# Editing a nanobody against SdhE

The target is the FAD assembly factor SdhE from Paracoccaceae.

Target sequence: MDSVFATGVAAAAPEASDRLKRLRLRCWRRGTREMDLILGPYADGPLGELDPDALDEFERLIEAEDQDLYRWVSAQAAPPPDLAPAVLRIRAHLGVG

Starting nanobody, numbered sequentially along the chain: QVQLQESGGGLVQAGSSLRLACAATGSISSMNSVGWYRQAPGKQRGMVAIILKGGIILYADSVKGRFTISRDNAKNTVYLQMNSLKPEDTATYYCHAATASYVGGSVVIYPYWGQGTQVTVSS

A model of the two together, with the target as the first chain:
């Protein structure tokens, strides 16, 4: 019994899938133990659940220098107002006050 | 429900050491985070040292190498060993623990705070 399966189902939009892959790589490759262990698990889980606006905010957030990003997500300093929503989501995930 | 009580604060000279303790009335070993925050007059409260789920320890840049956080799960207590104290370390120190739960697809944080203990470092 032979059958030919047509597999013409279109893949999900490549830009969205490629974007998440790039963001996850950037999160796991920050270069310090603490930042890898904060952002990596976040990128592997919660990041994929964000709506497009929240994902845009996150992508802007990770453009920051590691010293600033670490201070914000670890609650050593207040983030800039335009990045605060993204920082607060990460803090909530970690249980950081 | 968790209650936190700090102890060990005081007035000391610069260069001295102090050890803070935070005794909890509920289990803190499974919390998403436990640790210490501080607030000086006119400043926002900031993280000093925390232990995250999985054993990851974070320190504020200003205290790295001088402060050590530790936890004794049998005593349900978190400690902050503070060495080489500086006047800039003067603040009220708060014990904090938090858990995060997912409710309706959103993360909800449940924080617990102690009343605070004063640390004053004179020059």
């Amino acid at each position: 019994m032979d059958s030919v399966f047509a597999t013409g189902v279109a893949a999900a939009a490549p830009e969205a899938s490629d974007r998440l892959k790039r963001l996850r790589l950037r999160c796991w490759r920050r270069g310090t133990r603490e930042m890898d262990l904060i952002l990596g698990p976040y990128a592997d889980g919660p990041l994929g659940e964000l709506d497009p606006d929240a994902l845009d905010e996150f992508e802007r957030l990770i453009e920051a220098e590691d010293q600033d990003l670490y201070r914000w997500v670890s609650a050593q300093a207040a983030p800039p107002p335009d990045l605060a929503p993204a920082v607060l989501r990460i803090r909530a995930h970690l249980g950081v006050g | 429900q968790v209650q936190l009580q700090e102890s060990g604060g005081g007035l000391v000279q610069a260069g001295s050491s102090l050890r803070l303790a935070c005794a909890a009335t509920g289990s803190i070993s499974s919390m998403n985070s436990v640790g210490w925050y501080r607030q000086a007059p006119g400043k926002q409260r900031g993280m000093v040292a925390i232990i995250l789920k999985g054993g990851i320890i974070l320190y504020a840049d200003s205290v790295k190498g001088r402060f050590t956080i530790s936890r004794d799960n049998a005593k349900n207590t978190v400690y902050l060993q503070m060495n080489s104290l500086k006047p800039e370390d003067t603040a009220t120190y708060y014990c904090h623990a938090a858990t995060a739960s997912y409710v309706g697809g959103s993360v909800v944080i449940y924080p617990y705070w102690g009343q605070g203990t004063q640390v004053t470092v004179s020059s």

All structures and changes in binding here are computed predictions, and none has been confirmed by measurement.

## Trial 1: L52I/Y59M/I109E

Is L52I/Y59M/I109E affinity-enhancing, affinity-reducing or affinity-neutral?

Prediction: Strongly affinity-enhancing, so this becomes the working design.

In CDR2, L52 packed on target L94, whereas I52 only brushes I38 and L94. M59 keeps the backbone hydrogen bond to target Y70 and adds one to Q76. In CDR3, E109 retains the contact with target G95 and also reaches A92. Nearby, binder A100 and V107 pick up target H93 and P46, respectively. Broader CDR3 packing may help, but no single edit can take the credit.

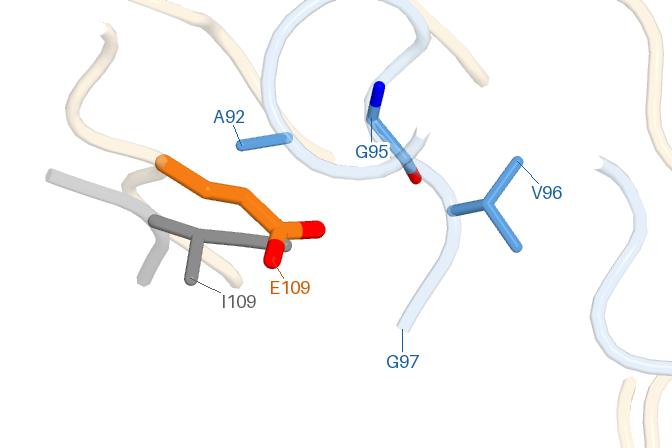
I109E beside target A92, G95, V96 and G97, with the old side chain gray, the new one orange and the target blue. These views use one predicted model apiece and draw its polar contacts as dashes; the text follows the consensus of the predictions, so the two can differ.

## Trial 2: N32L/I56A/A100V/E109L

Would you expect N32L/I56A/A100V/E109L to destabilise the complex?

Prediction: Yes, severely. The working design stays.

The variant has no reliable pose, so only the old contacts offer clues. N32 in CDR1 hydrogen-bonded to the backbone of target H93, which a leucine side chain cannot do. I56 in CDR2 packed on target R33, E34 and L37, a helical patch that alanine probably covers poorly.

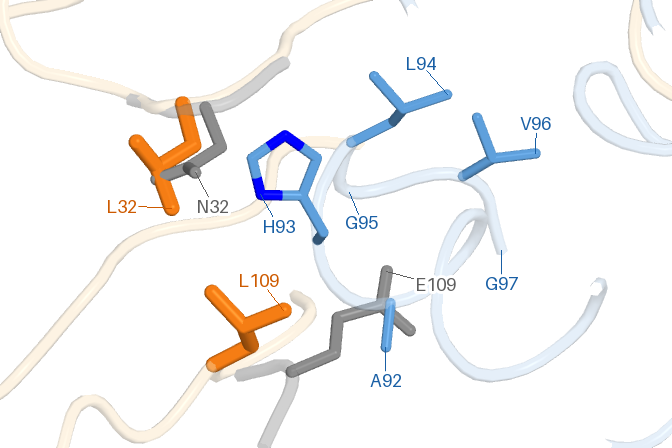
E109L and N32L laid onto the earlier pose, near target residues A92 through G97.

## Trial 3: I56M/L58R/Y102R

How does I56M/L58R/Y102R affect the thermodynamic favourability of binding?

Prediction: It drops sharply, and the edits are discarded.

No convincing complex emerges. L58 in CDR2 sat against target I38, Y70 and S74, a largely nonpolar spot where arginine could be costly to bury. Y102R also removes the CDR3 tyrosine that packed on target P46 and hydrogen-bonded to H93.

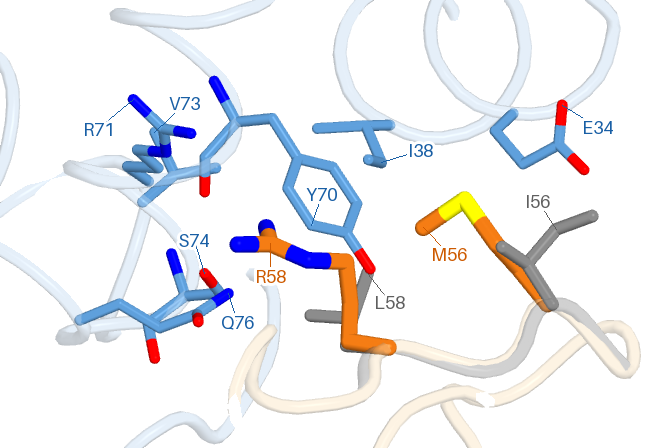
L58R and I56M laid onto the earlier pose, with target residues including E34, I38, Y70 and S74.

## Trial 4: N32S/L58Y/G105S

Does the N32S/L58Y/G105S variant bind less well than the working design?

Prediction: Yes, far less well. It is set aside.

Its placement is uncertain. Serine may be too short to replace N32's bond to target H93, and tyrosine may crowd L58's site by target I38 and Y70. G105 in CDR3 only grazed target E49 and L50.

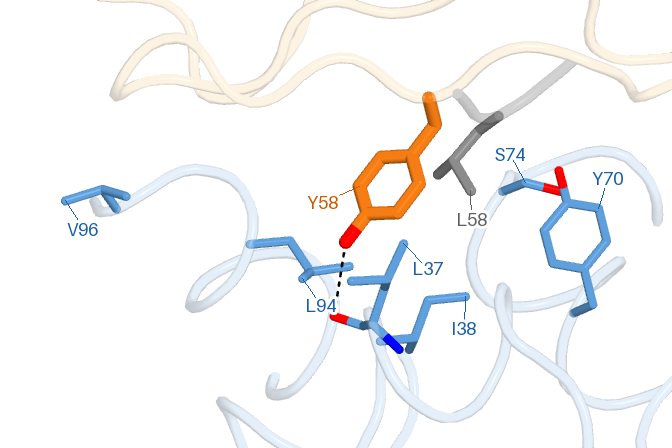
L58Y among target L37, I38, Y70, S74, L94 and V96.

## Trial 5: N32L/I50L/I56S/Y102L

Does N32L/I50L/I56S/Y102L strengthen or weaken the complex?

Prediction: It weakens it greatly, leaving the working design in place.

The leucines at binder positions 32 and 102 cannot make the side-chain hydrogen bonds that held target H93. Serine offers little of I56's nonpolar surface, and I50L reshapes a contact with target V96. Without a trustworthy pose, these remain possible causes.

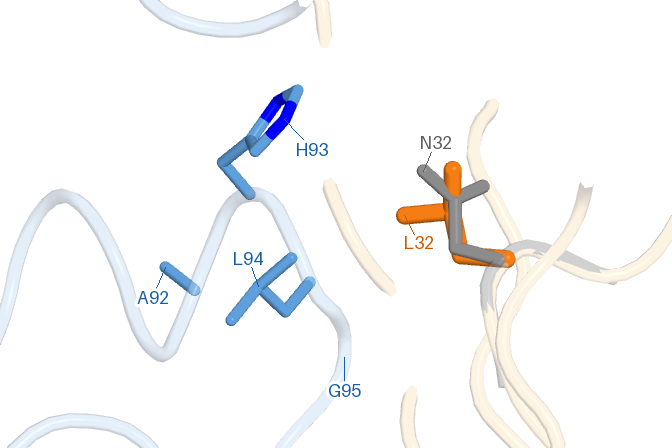
N32L laid onto the earlier pose, beside target A92, H93, L94 and G95.

## Trial 6: N32I/V107E/E109S

How would you categorise the effect of N32I/V107E/E109S on affinity?

Prediction: Strongly affinity-reducing. Nothing is carried forward.

The binding geometry is unresolved. V107 in CDR3 packed on target P46, A92 and H93, and glutamate would bring a charge into that contact. Isoleucine also lacks the amide with which N32 held the target's backbone.

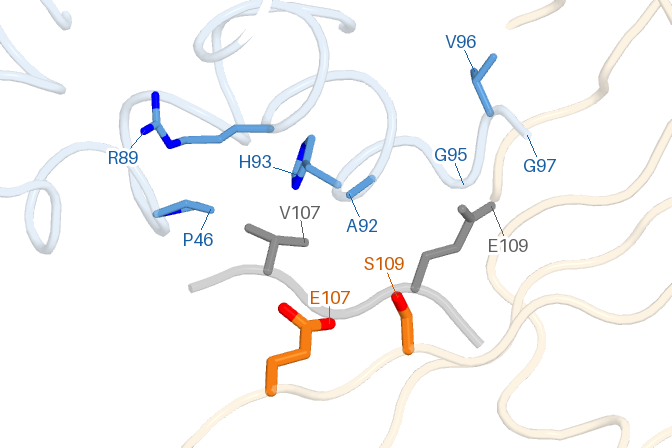
V107E and E109S laid onto the earlier pose, near target P46, R89, A92, H93 and G95.

## Trial 7: I57P/S101T/E109A/Y110N

Is I57P/S101T/E109A/Y110N likely to destabilise the complex?

Prediction: No, the complex is likely stabilised. This is the new working design.

A109 still packs on target A92 but lets go of G95. P57 in CDR2 lightly touches target E34 as well as Y70, while CDR3 positions 101 and 110 make no lasting contact before or after. The contacts do not explain the gain, though proline might stiffen CDR2 in a useful shape.

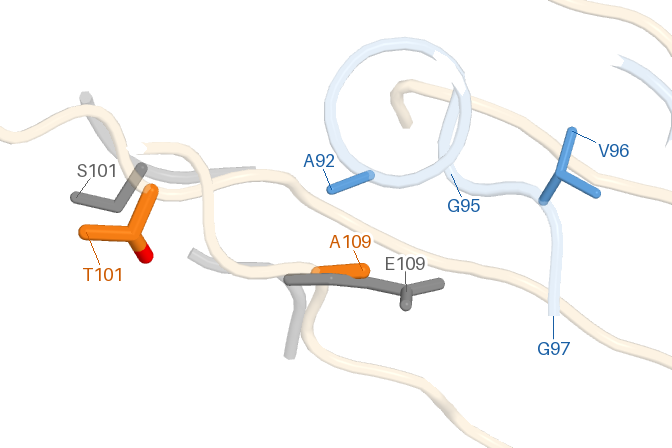
E109A and S101T, with target A92, G95, V96 and G97.

## Trial 8: I52L/I56G/V107I

What does I52L/I56G/V107I do to the favourability of binding?

Prediction: It falls steeply, so the working design holds.

No dependable pose is found. I52L and V107I are conservative changes, although both alter side chains packed against the target. I56G is the likelier problem, since it removes the whole side chain that covered target R33, E34 and L37.

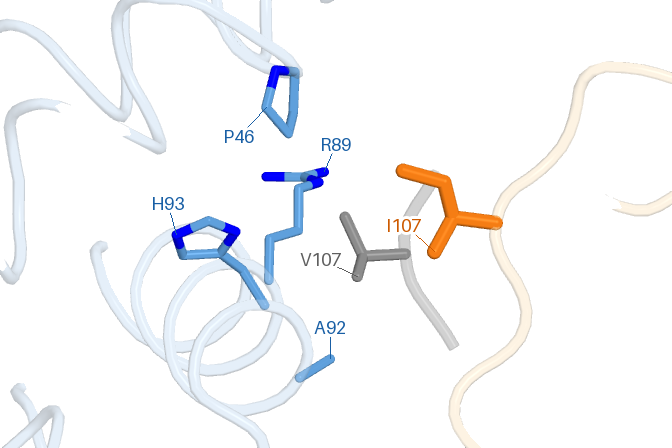
V107I laid onto the earlier pose, beside target P46, R89, A92 and H93.

## Trial 9: S33G/L58F/G105A

Is S33G/L58F/G105A a poorer binder than the working design?

Prediction: Yes, much poorer, and it is dropped.

F58 extends its packing beyond target I38 and Y70 to S74, L94 and V96, and A105 settles on target L50. But S33G removes CDR1's hydrogen bond to the backbone of target G95, while binder I56 loses target R33 and V107 loses P46. The added packing apparently cannot compensate.

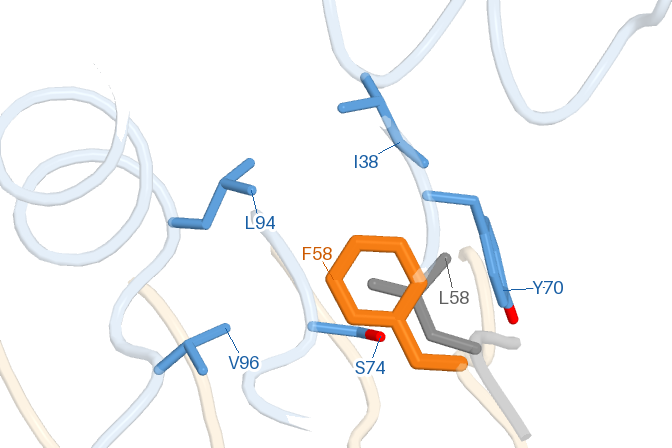
L58F among target I38, Y70, S74, L94 and V96.

## Trial 10: I52L/I56G/M59Y/V107I

Does I52L/I56G/M59Y/V107I make the complex stronger or weaker?

Prediction: Much weaker. The working design is unchanged.

This is trial 8 with the original tyrosine restored at binder position 59, and again the nanobody cannot be placed reliably. M59 bonded to target Y70 and Q76 through its backbone, so a new side chain there has no obvious way to replace I56's packing.

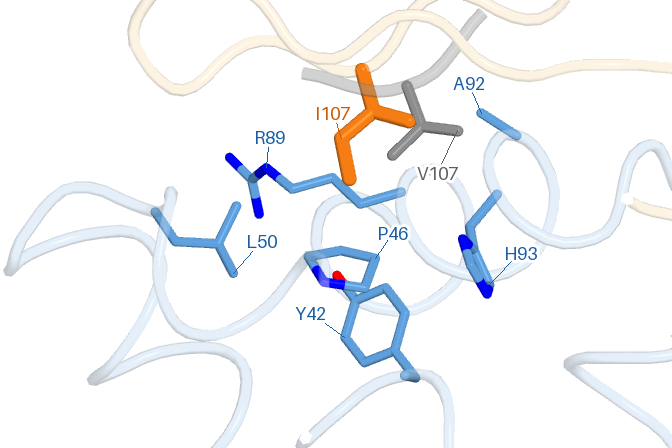
V107I with target Y42, P46, L50, R89, A92 and H93.

## Trial 11: S33A/P57V/H96D

Does S33A/P57V/H96D enhance affinity, reduce it or leave it alone?

Prediction: It reduces it greatly, and the edits are not kept.

The modelled arrangement is too uncertain to read. Alanine lacks the hydroxyl with which S33 bonded to target G95. H96D puts a negative charge in CDR3 near the target's C-terminal G97, which may be unfavourable, and P57V gives up proline's rigidity.

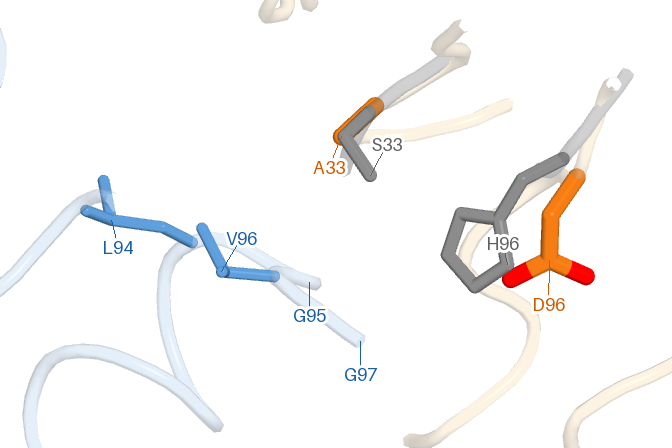
S33A and H96D laid onto the earlier pose, beside target L94, G95, V96 and G97.

## Trial 12: S33L/L58R/A98D

Would S33L/L58R/A98D make the complex less stable?

Prediction: Yes, far less stable. The working design remains.

No credible pose results, and each edit has a plausible cost. S33L trades a hydrogen bond for bulk, L58R places a charge by target I38 and Y70, and A98D adds another where CDR3 packed on target G95.

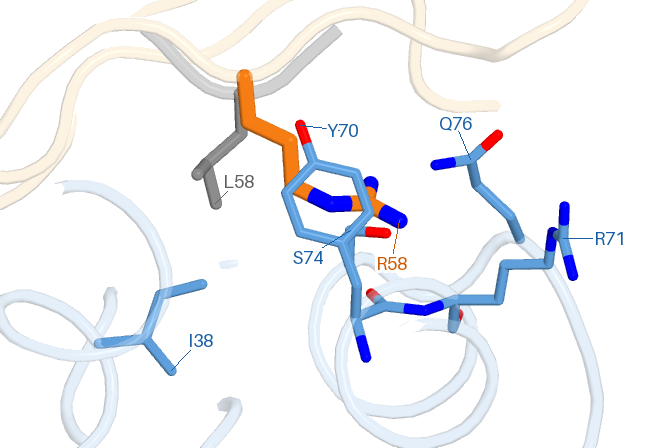
L58R laid onto the earlier pose, near target I38, Y70, R71, S74 and Q76.

## Trial 13: I50A/I52M/A100S/G105A

Does binding become more or less favourable with I50A/I52M/A100S/G105A?

Prediction: Much less favourable, so the variant is passed over.

S100 gains hydrogen bonds to the backbone of target A92 and H93, and M52 preserves the packing on target I38 and L94. However, A50 no longer reaches target V96, N32 loses its bond to target H93, and I56 loses target R33 and E34. The new bonds seem to come at the expense of established contacts.

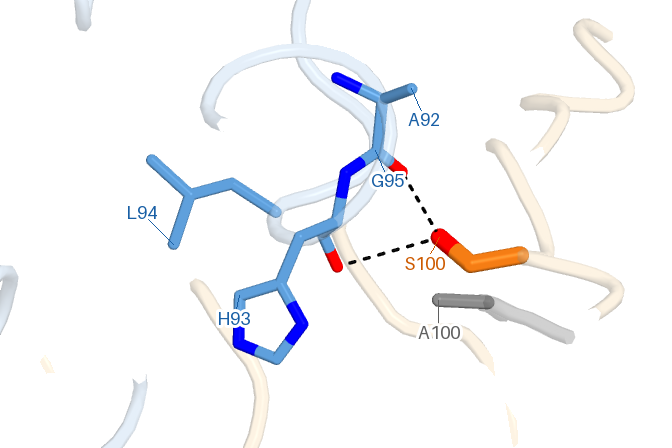
A100S beside target A92, H93, L94 and G95.

## Trial 14: M59Y/V108T/N110Y

Does the M59Y/V108T/N110Y variant bind less well than the working design?

Prediction: No, about as well. The working design is retained.

Y59 makes the same backbone bonds to target Y70 and Q76 as M59, and CDR3 positions 108 and 110 still have no stable contact. Since both original tyrosines return at little apparent cost, Y59M and Y110N probably did not drive the earlier gains.

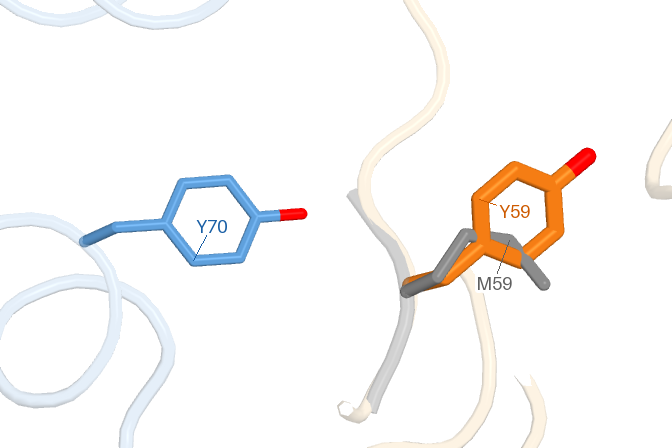
M59Y next to target Y70.

## Trial 15: N32D/P57G/G105A

Is the complex strengthened or weakened by N32D/P57G/G105A?

Prediction: It is greatly weakened, and the edits are left behind.

D32 loses the bond to the backbone of target H93, consistent with aspartate lacking asparagine's donor group. G57 may loosen CDR2, where I56 slips off target R33. A105 packs on target E49 and L50, but nearby V107 loses P46.

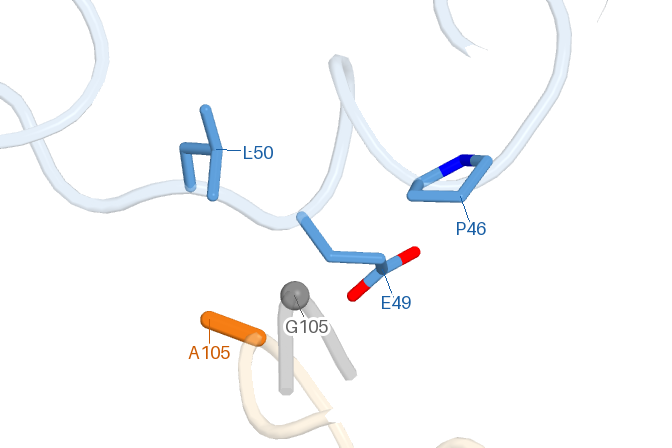
G105A beside target P46, E49 and L50.

## Trial 16: I52T/Y102S/G104M/G105R

Where does I52T/Y102S/G104M/G105R fall: affinity-enhancing, affinity-reducing or affinity-neutral?

Prediction: Strongly affinity-reducing. The working design stands.

R105 forms salt bridges with target D51, D53 and E57, though it lies close to the like-charged R89. M104 adds a backbone bond to target D51. Meanwhile, T52 loses target I38, S102 loses the bond to target H93, and binder S33 and Y37 shift their bonding along the target's tail. These disruptions may outweigh the salt bridges, which often contribute little when exposed to water.

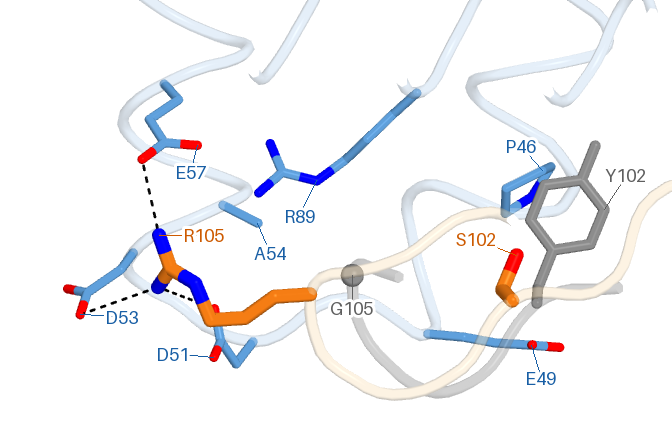
G105R and Y102S, with the old binder laid onto the new pose, near target P46, D51, D53, E57 and R89.

## Trial 17: M59V/G104N/G105K

Would you expect M59V/G104N/G105K to destabilise the complex?

Prediction: Yes, it is likely destabilised, and the working design stays.

V59 keeps the backbone bond to target Y70 but loses the one to Q76. N104 makes no persistent contact, and K105 packs on target E49 without a salt bridge. V107 moves from target P46 and H93 toward R89, suggesting that replacing the glycines reshapes CDR3.

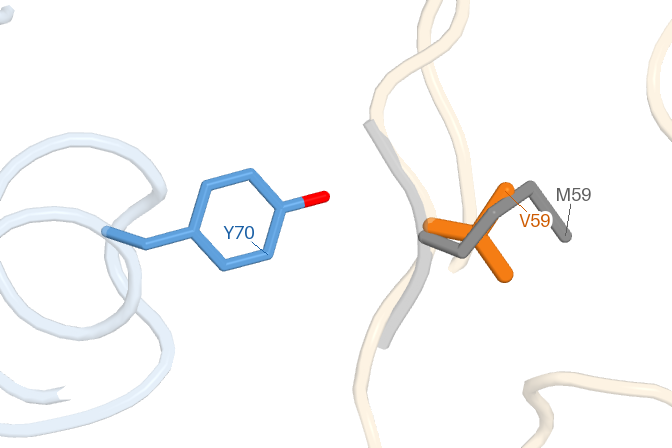
M59V next to target Y70.

## What the target wants from a binder

The best design is the one from trial 7, predicted to bind far better than the start. It carries L52I/I57P/Y59M/S101T/I109A/Y110N, and its interface is modelled with confidence.

Final sequence: QVQLQESGGGLVQAGSSLRLACAATGSISSMNSVGWYRQAPGKQRGMVAIIIKGGIPLMADSVKGRFTISRDNAKNTVYLQMNSLKPEDTATYYCHAATATYVGGSVVANPYWGQGTQVTVSS

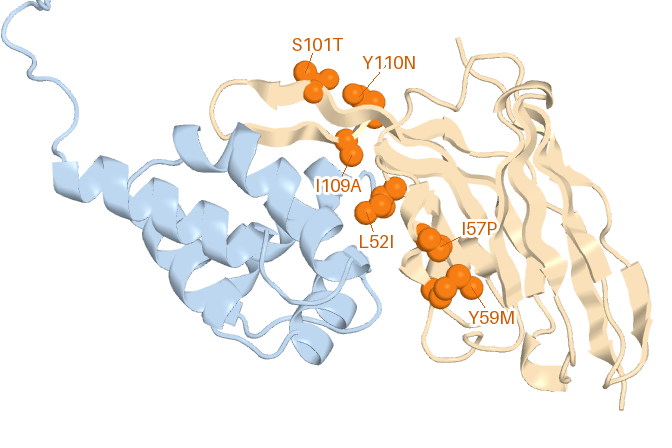
The final complex, with the target pale blue, the binder pale orange and side chains that differ from the start as orange spheres.

The predictions favour hydrogen-bonding side chains along the target's C-terminal backbone: binder N32 to H93, S33 to G95 and Y37 to G97. They also favour medium-sized aliphatic residues in CDR2, with I52 on target I38 and L94, I56 on R33, E34 and L37, and L58 on I38 and Y70.

In CDR3, the preferred arrangement has Y102 and V107 against target P46 and H93, with small A98 and A109 on target G95 and A92. At the framework edge, binder D61 pairs with target R71 and M47 packs on Q76. Binder position 59 bonds through its backbone and appears to accept methionine or tyrosine.

The predictions argue against removing the polar groups at binder positions 32 and 33, shrinking I56, putting charge at 58, 98 or 107, or replacing G105. Because edits always came in groups, these preferences are inferences, but new contacts repeatedly fail to make up for losing the established ones.